User: A lone tryptophan sits in a loop of my target, chloroplastic 30S ribosomal protein S10 from Pentapetalae. How does this antibody Fv meet the surface around it?

Target: MAPKQKIRIKLRSYWVPSIEDSCKQILDAAKTTNAKTMDARFHLEIRTHQRLIDILYPTAQTIDSLMQLDLPAGVDVEVKL

Starting design: VH: QVQLVQSGAEVKKPGSSVKVSCKASGGSFSNSAISWVRQAPGQGLEWMGWIIPLYGTTNYAQKFQGRVIITADESSNTAYMELNSLKSEDTAVYYCAKFVRLFDDSYLSRSTIIPGIWGQGTMVTVSS VL: DIVLTQTPLSLPVSLGDQASISCRSSQSLLDSFGPDSLHWYLQKPGQSPKLLIYKVSNRFSGVPDRFSGSGSGTDFTLKISRVEAEDLGVYFCSQDTRKLRTTFGAGTKLELK

Backbone model:
Amino acid sequence: MAPKQKIRIKLRSYWVPSIEDSCKQILDAAKTTNAKTMDARFHLEIRTHQRLIDILYPTAQTIDSLMQLDLPAGVDVEVKL
Amino acid sequence: QVQLVQSGAEVKKPGSSVKVSCKASGGSFSNSAISWVRQAPGQGLEWMGWIIPLYGTTNYAQKFQGRVIITADESSNTAYMELNSLKSEDTAVYYCAKFVRLFDDSYLSRSTIIPGIWGQGTMVTVSS
Amino acid sequence: DIVLTQTPLSLPVSLGDQASISCRSSQSLLDSFGPDSLHWYLQKPGQSPKLLIYKVSNRFSGVPDRFSGSGSGTDFTLKISRVEAEDLGVYFCSQDTRKLRTTFGAGTKLELK
């Protein structure tokens, strides 16, 4: 299994609080496991909010922390390893 | 295991109100969405609205806008549905349902929320 | 709101038959983020609905592989390859594509001939 240099997490929601809380949880999980993040540009479609977060040099602990997150309702999540 | 336990059956007079409770145990309450759906005898399912307890955000079906109030108490993990100005047509079984996060491919691919866990239902009878 | 039309409304079968239930949406349910948010439930008499298939084709935990879902956009199908007695009841399709606003089909009663 090849080591991962980047995890890309794409979020979509109709509700700002849900997507902001989700972003905060993801960034905090990366920070507490010493992974670096790149905040991707915000892309706002009509009535939807999207965020793209790249986590650089994730550790096994980073992946475990991300899998434990309890993201709020109304957020669609796509994870690309 | 997530369970939703609803309050007991009620008999109401026309013009009164009813408040049905839905207590969640197991799993997350505040981050979830709790939906209310009713079913009149011999009829199909009719969505009434939902709440996201963490934010108190609600969304109501147009048919019930102005008559239904959905609330939640995070301290007790309980959602409530109150239906006002009852008519005989409101005689139905009222269900709460919790959205759960499910993955639609392999793990770590995509997830979204689905109304996957339902309460046992509460019969509300409206008669004079 | 999005209207879901189920056909047939009643489906008499013998045990062991293959059964097929259609759900048609008044608007496209296509979603660029993932599979369409079209789900199937079974309700047995006196019970609450139970999730069978979510997001078109994914079987929920504990659902036998004789149940399968397919479709895209506006046309969706639930198939049961060999009907067993425990499969009898009313099947509902549902969608919650926009802001989790839910609508249901009218239901299809699967019953013995």

Model: All structures and outcomes here are computed rather than measured, so real binding may differ. Numbering is sequential along each chain. Antibody residues are marked heavy or light, and unmarked ones are the target's.

That tryptophan, W15, lies against heavy W50, light K99 and light L100. Heavy CDR3 pairs backbone to backbone with the strand at V77 and V79, while all three heavy CDRs reach the loop from D70 to V75.

User: What happens with heavy L54R and heavy S109I?

Model: Heavy L54, in CDR2, grazes D21, and heavy S109, in CDR3, pairs with the V79 backbone. This candidate comes out ahead in the prediction and becomes the working design. The isoleucine keeps the pairing and adds nonpolar contact with L81, while the arginine finds no steady partner. Heavy S111 gains a hydrogen bond to V77, though heavy Y55 loses one to P17. A closer fit along the strand may help, but neither mutation is isolated.

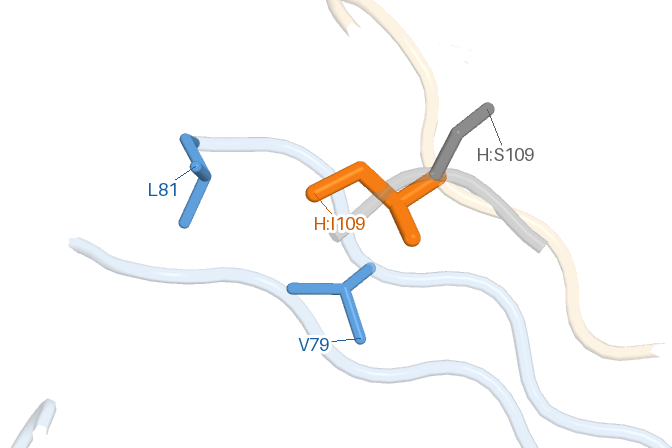
Heavy S109I beside V79 and L81, with the old side chain gray, the new one orange and target residues blue. Only one of the repeated predictions is pictured each time, with dashes for its possible hydrogen bonds; the discussion ignores those that don't recur across predictions.

User: And heavy Y55I?

Model: This CDR2 tyrosine rests on P17, S18 and P72. The mutation is predicted to weaken binding and is dropped. Isoleucine reaches only P17, probably because it lacks the ring's span.

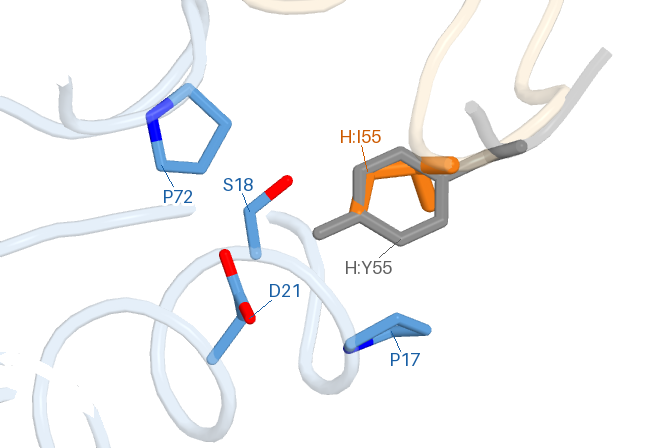
Heavy Y55I with P17, S18, D21 and P72.

User: How about heavy N31G with heavy L108I?

Model: Heavy N31, in CDR1, hydrogen-bonds to D70 and lies against it and P72. Heavy L108, in CDR3, now touches E78 and K80. The pair makes a poorer predicted binder and is set aside. Glycine keeps only a backbone bond to A73, and isoleucine only the E78 contact. Lost packing on the loop may be the cost, though either mutation could contribute.

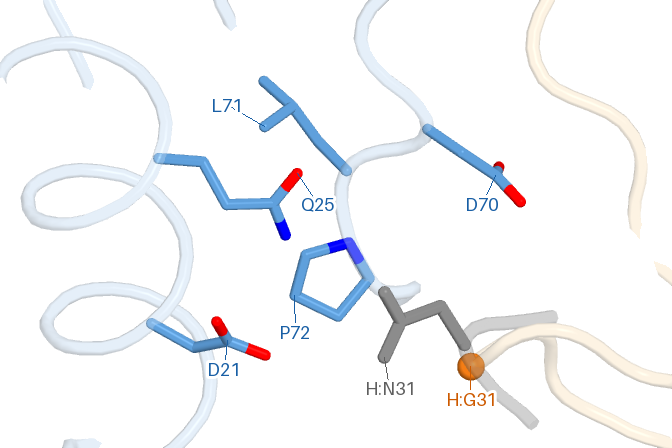
Heavy N31G near D70, L71 and P72.

User: What does heavy L108M do?

Model: It replaces the same leucine beside E78 and K80. Predicted binding is about unchanged, so leucine stays. Methionine merely brushes V79, suggesting that the leucine's packing adds little.

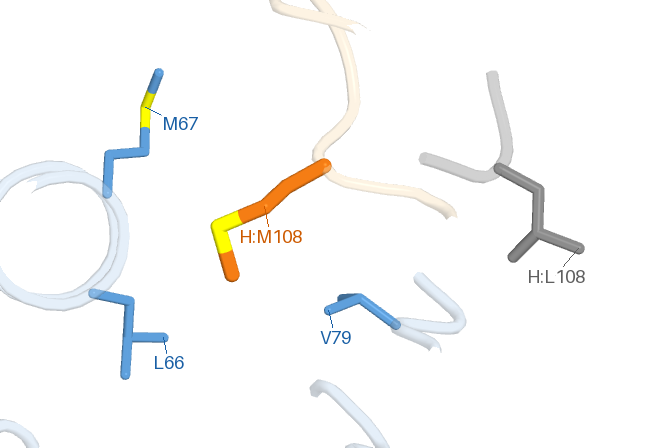
Heavy L108M near L66, M67 and V79, with the old binder laid onto the new pose.

User: What about light D31E?

Model: This CDR1 aspartate forms a salt bridge with R12. Lengthening it is predicted to impair binding, so it stays. Glutamate keeps the bridge but brings its negative charge near D76, and repulsion may explain the loss.

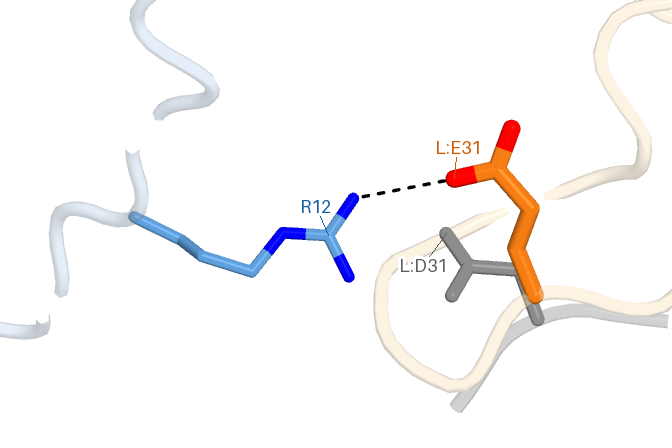
Light D31E beside R12.

User: How do heavy I52Y and heavy R101L fare?

Model: Heavy I52, in CDR2, touches A73, and heavy R101, in CDR3, hydrogen-bonds to the backbone of P72 and V75. The candidate comes out far behind in the prediction and is discarded. The antibody cannot be placed reliably, so its new contacts are unknown. Leucine's side chain cannot donate hydrogen bonds, a plausible cause, but the tyrosine may also fit poorly.

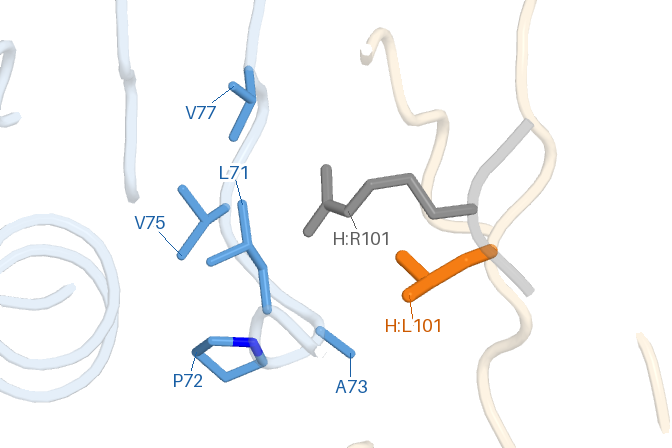
Heavy R101L with L71, P72, A73, V75 and V77.

User: And light L100I?

Model: In the working design, this CDR3 leucine contacts A73. The result is a far poorer predicted binder and is not kept. Isoleucine meets Y14 instead, and neighboring light K99 loses both Y14 and W15. Branching nearer the backbone may disturb how this loop sits.

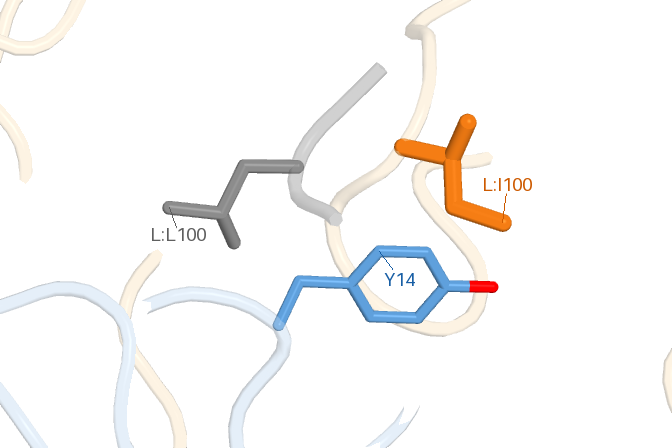
Light L100I beside Y14, with the old binder laid onto the new pose.

User: What follows from heavy I52R?

Model: The isoleucine touches only A73. Arginine is predicted to strengthen binding and joins the working design. It lies against W15 and hydrogen-bonds to S18 and the A73 backbone. Its length and flat, polar tip seem suited to a spot offering both an aromatic ring and oxygen acceptors.

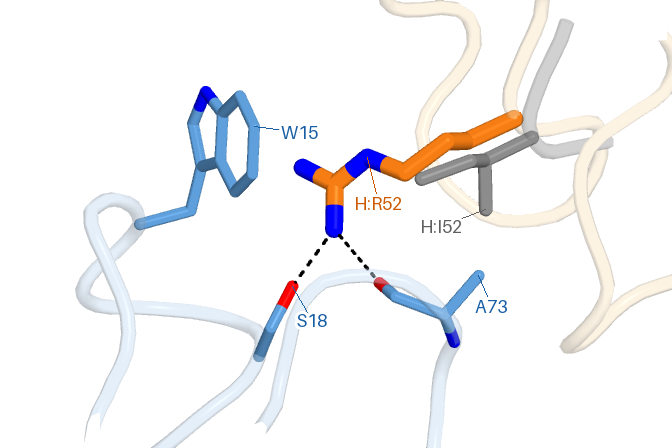
Heavy I52R with W15, S18 and A73.

User: How about heavy I109T?

Model: This isoleucine now sits against M67, V79 and L81. The prediction comes out about level, and isoleucine remains. Threonine gives up that packing but preserves the backbone bond to V79, which may be what matters more here.

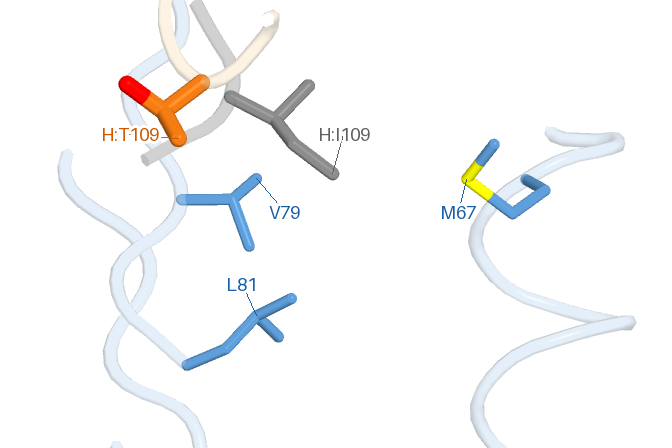
Heavy I109T with M67, V79 and L81.

User: What about heavy N31Y plus heavy S111L?

Model: Heavy N31 still hydrogen-bonds to D70, and heavy S111, in CDR3, pairs with the V77 backbone. Predicted binding hardly moves, so neither mutation is kept. Tyrosine loses the D70 bonds but still covers D70 and P72. Leucine keeps the pairing and nestles against L71 and V77, while heavy R101 switches to the L69 backbone. Added packing may offset the lost bonds.

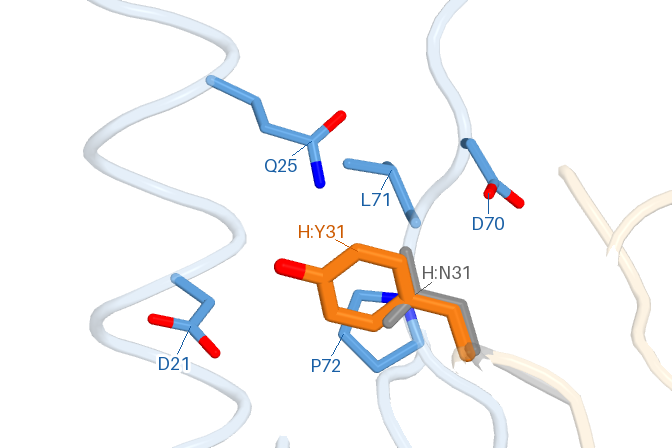
Heavy N31Y near D21, Q25, D70 and P72.

User: And heavy I113V with light F33Y?

Model: Heavy I113, in CDR3, touches A73. Light F33, in CDR1, spans K10 to R12 and D76 to E78. The candidate is a comparable predicted binder, leaving the working design as it is. Valine retains A73, while tyrosine keeps only R12 and adds a hydrogen bond to Q50. That bond, with one gained from heavy T112 to D76, may compensate for the narrower contact.

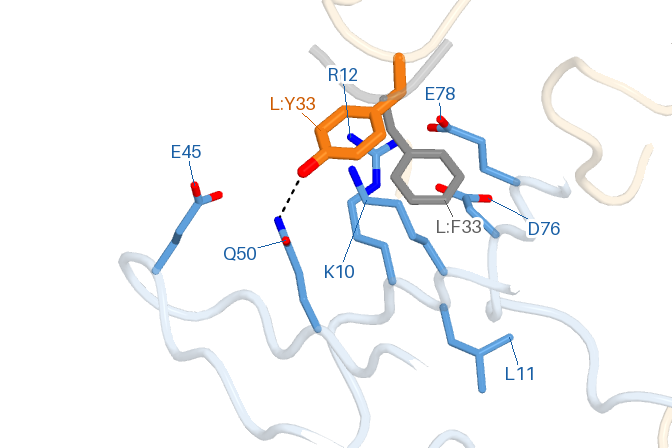
Light F33Y with K10, R12, Q50, D76 and E78.

User: What do heavy S32V and light S32A do?

Model: These CDR1 serines only skim the target, the heavy one at A73 and the light one at R12. Together the mutations are predicted to impair binding severely, and both are dropped. No dependable arrangement of the complex emerges. Such faint contacts do not explain the loss, though either serine might support its loop's shape.

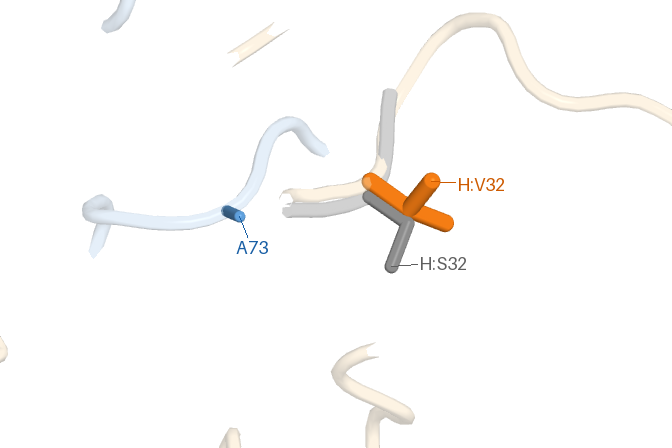
Heavy S32V beside A73.

User: How does heavy Y55F fare?

Model: The tyrosine now touches P17, S18, D21 and P72, with a hydrogen bond to D21. Predicted binding is much the same, and tyrosine stays. Phenylalanine keeps just the prolines. Given the isoleucine result, a ring bridging them seems more important than the hydroxyl.

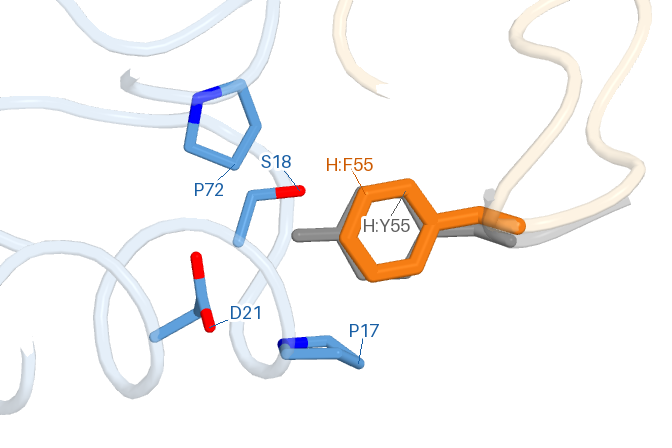
Heavy Y55F with P17, S18, D21 and P72.

User: And heavy A33G?

Model: This CDR1 alanine makes only glancing contact with A73. Glycine is predicted to weaken binding greatly and is not adopted. It has no steady contact, heavy S28 and heavy N31 each lose a hydrogen bond to D70, and heavy R101 loses its bond to P72. A more flexible backbone may unsettle those neighbors.

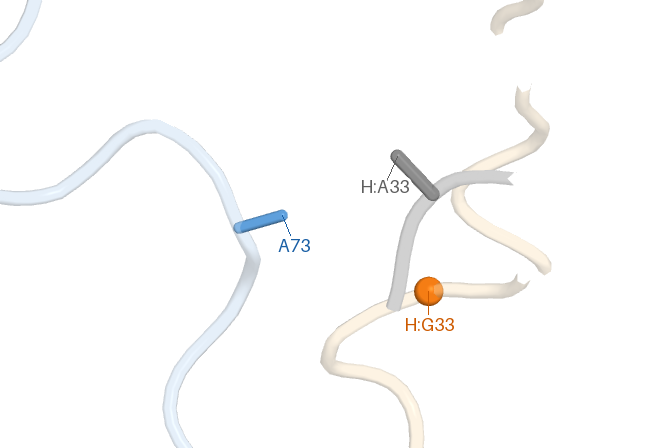
Heavy A33G beside A73.

User: What about heavy L108T with heavy I113Q?

Model: Heavy L108 now only brushes E78 to K80, and heavy I113 rests on A73. The pair is predicted to improve binding and is carried forward. Threonine contacts E78, while glutamine lies against P72 and A73 and hydrogen-bonds to the L71 backbone. Heavy T112 also gains a bond to D76. The amide plausibly suits the loop's exposed backbone, but the two mutations' effects cannot be separated.

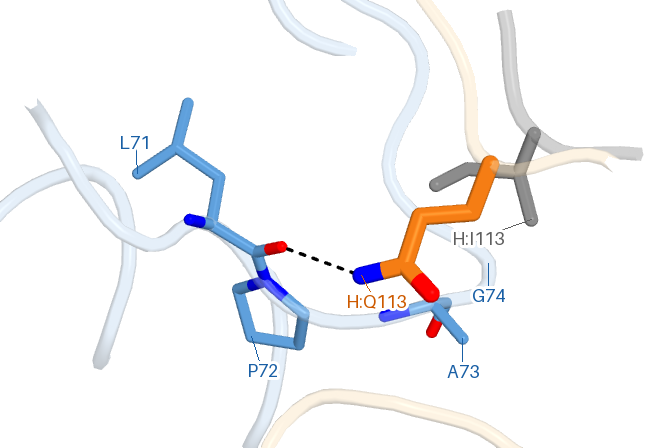
Heavy I113Q with L71, P72, A73 and G74.

User: Which design is best overall?

Model: The one carrying heavy I52R, L54R, L108T, S109I and I113Q. It comes out far ahead of the start in the prediction, with moderate confidence in its interface.

Final design: VH: QVQLVQSGAEVKKPGSSVKVSCKASGGSFSNSAISWVRQAPGQGLEWMGWIRPRYGTTNYAQKFQGRVIITADESSNTAYMELNSLKSEDTAVYYCAKFVRLFDDSYTIRSTQIPGIWGQGTMVTVSS VL: DIVLTQTPLSLPVSLGDQASISCRSSQSLLDSFGPDSLHWYLQKPGQSPKLLIYKVSNRFSGVPDRFSGSGSGTDFTLKISRVEAEDLGVYFCSQDTRKLRTTFGAGTKLELK

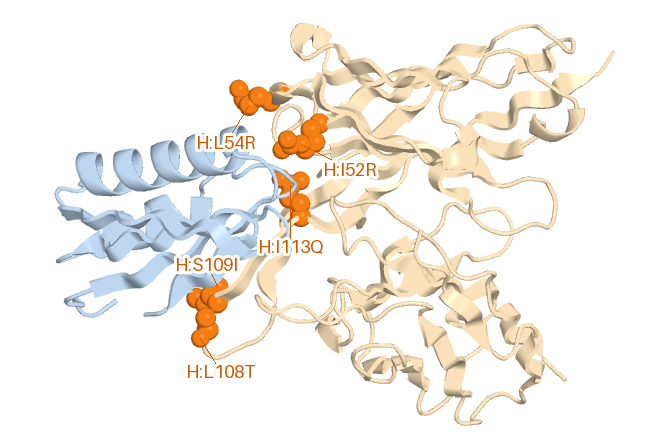
The final complex, with the target pale blue, the binder pale orange and side chains that differ from the start as orange spheres.

User: So what does this target want from a binder?

Model: The predictions favor long hydrogen-bond donors facing the backbone from L71 to V75. Arginine at heavy 52 has the clearest support, while the evidence for heavy R101 and heavy Q113 comes from paired mutations. They also favor an aromatic ring at heavy 55 between P17 and P72, a side chain at heavy 31 covering D70, a short acid at light 31 for R12, and leucine at light 100 near W15 and A73. Heavy 109 and 111 hold the strand through their backbones and, like heavy 108, appear tolerant of different side chains.

They disfavor glycine at heavy 33, isoleucine at heavy 55 or light 100, and glutamate at light 31. They also argue against pairing heavy I52Y with heavy R101L, heavy N31G with heavy L108I, or heavy S32V with light S32A. Even small residues that scarcely meet the target may be holding its partners in place.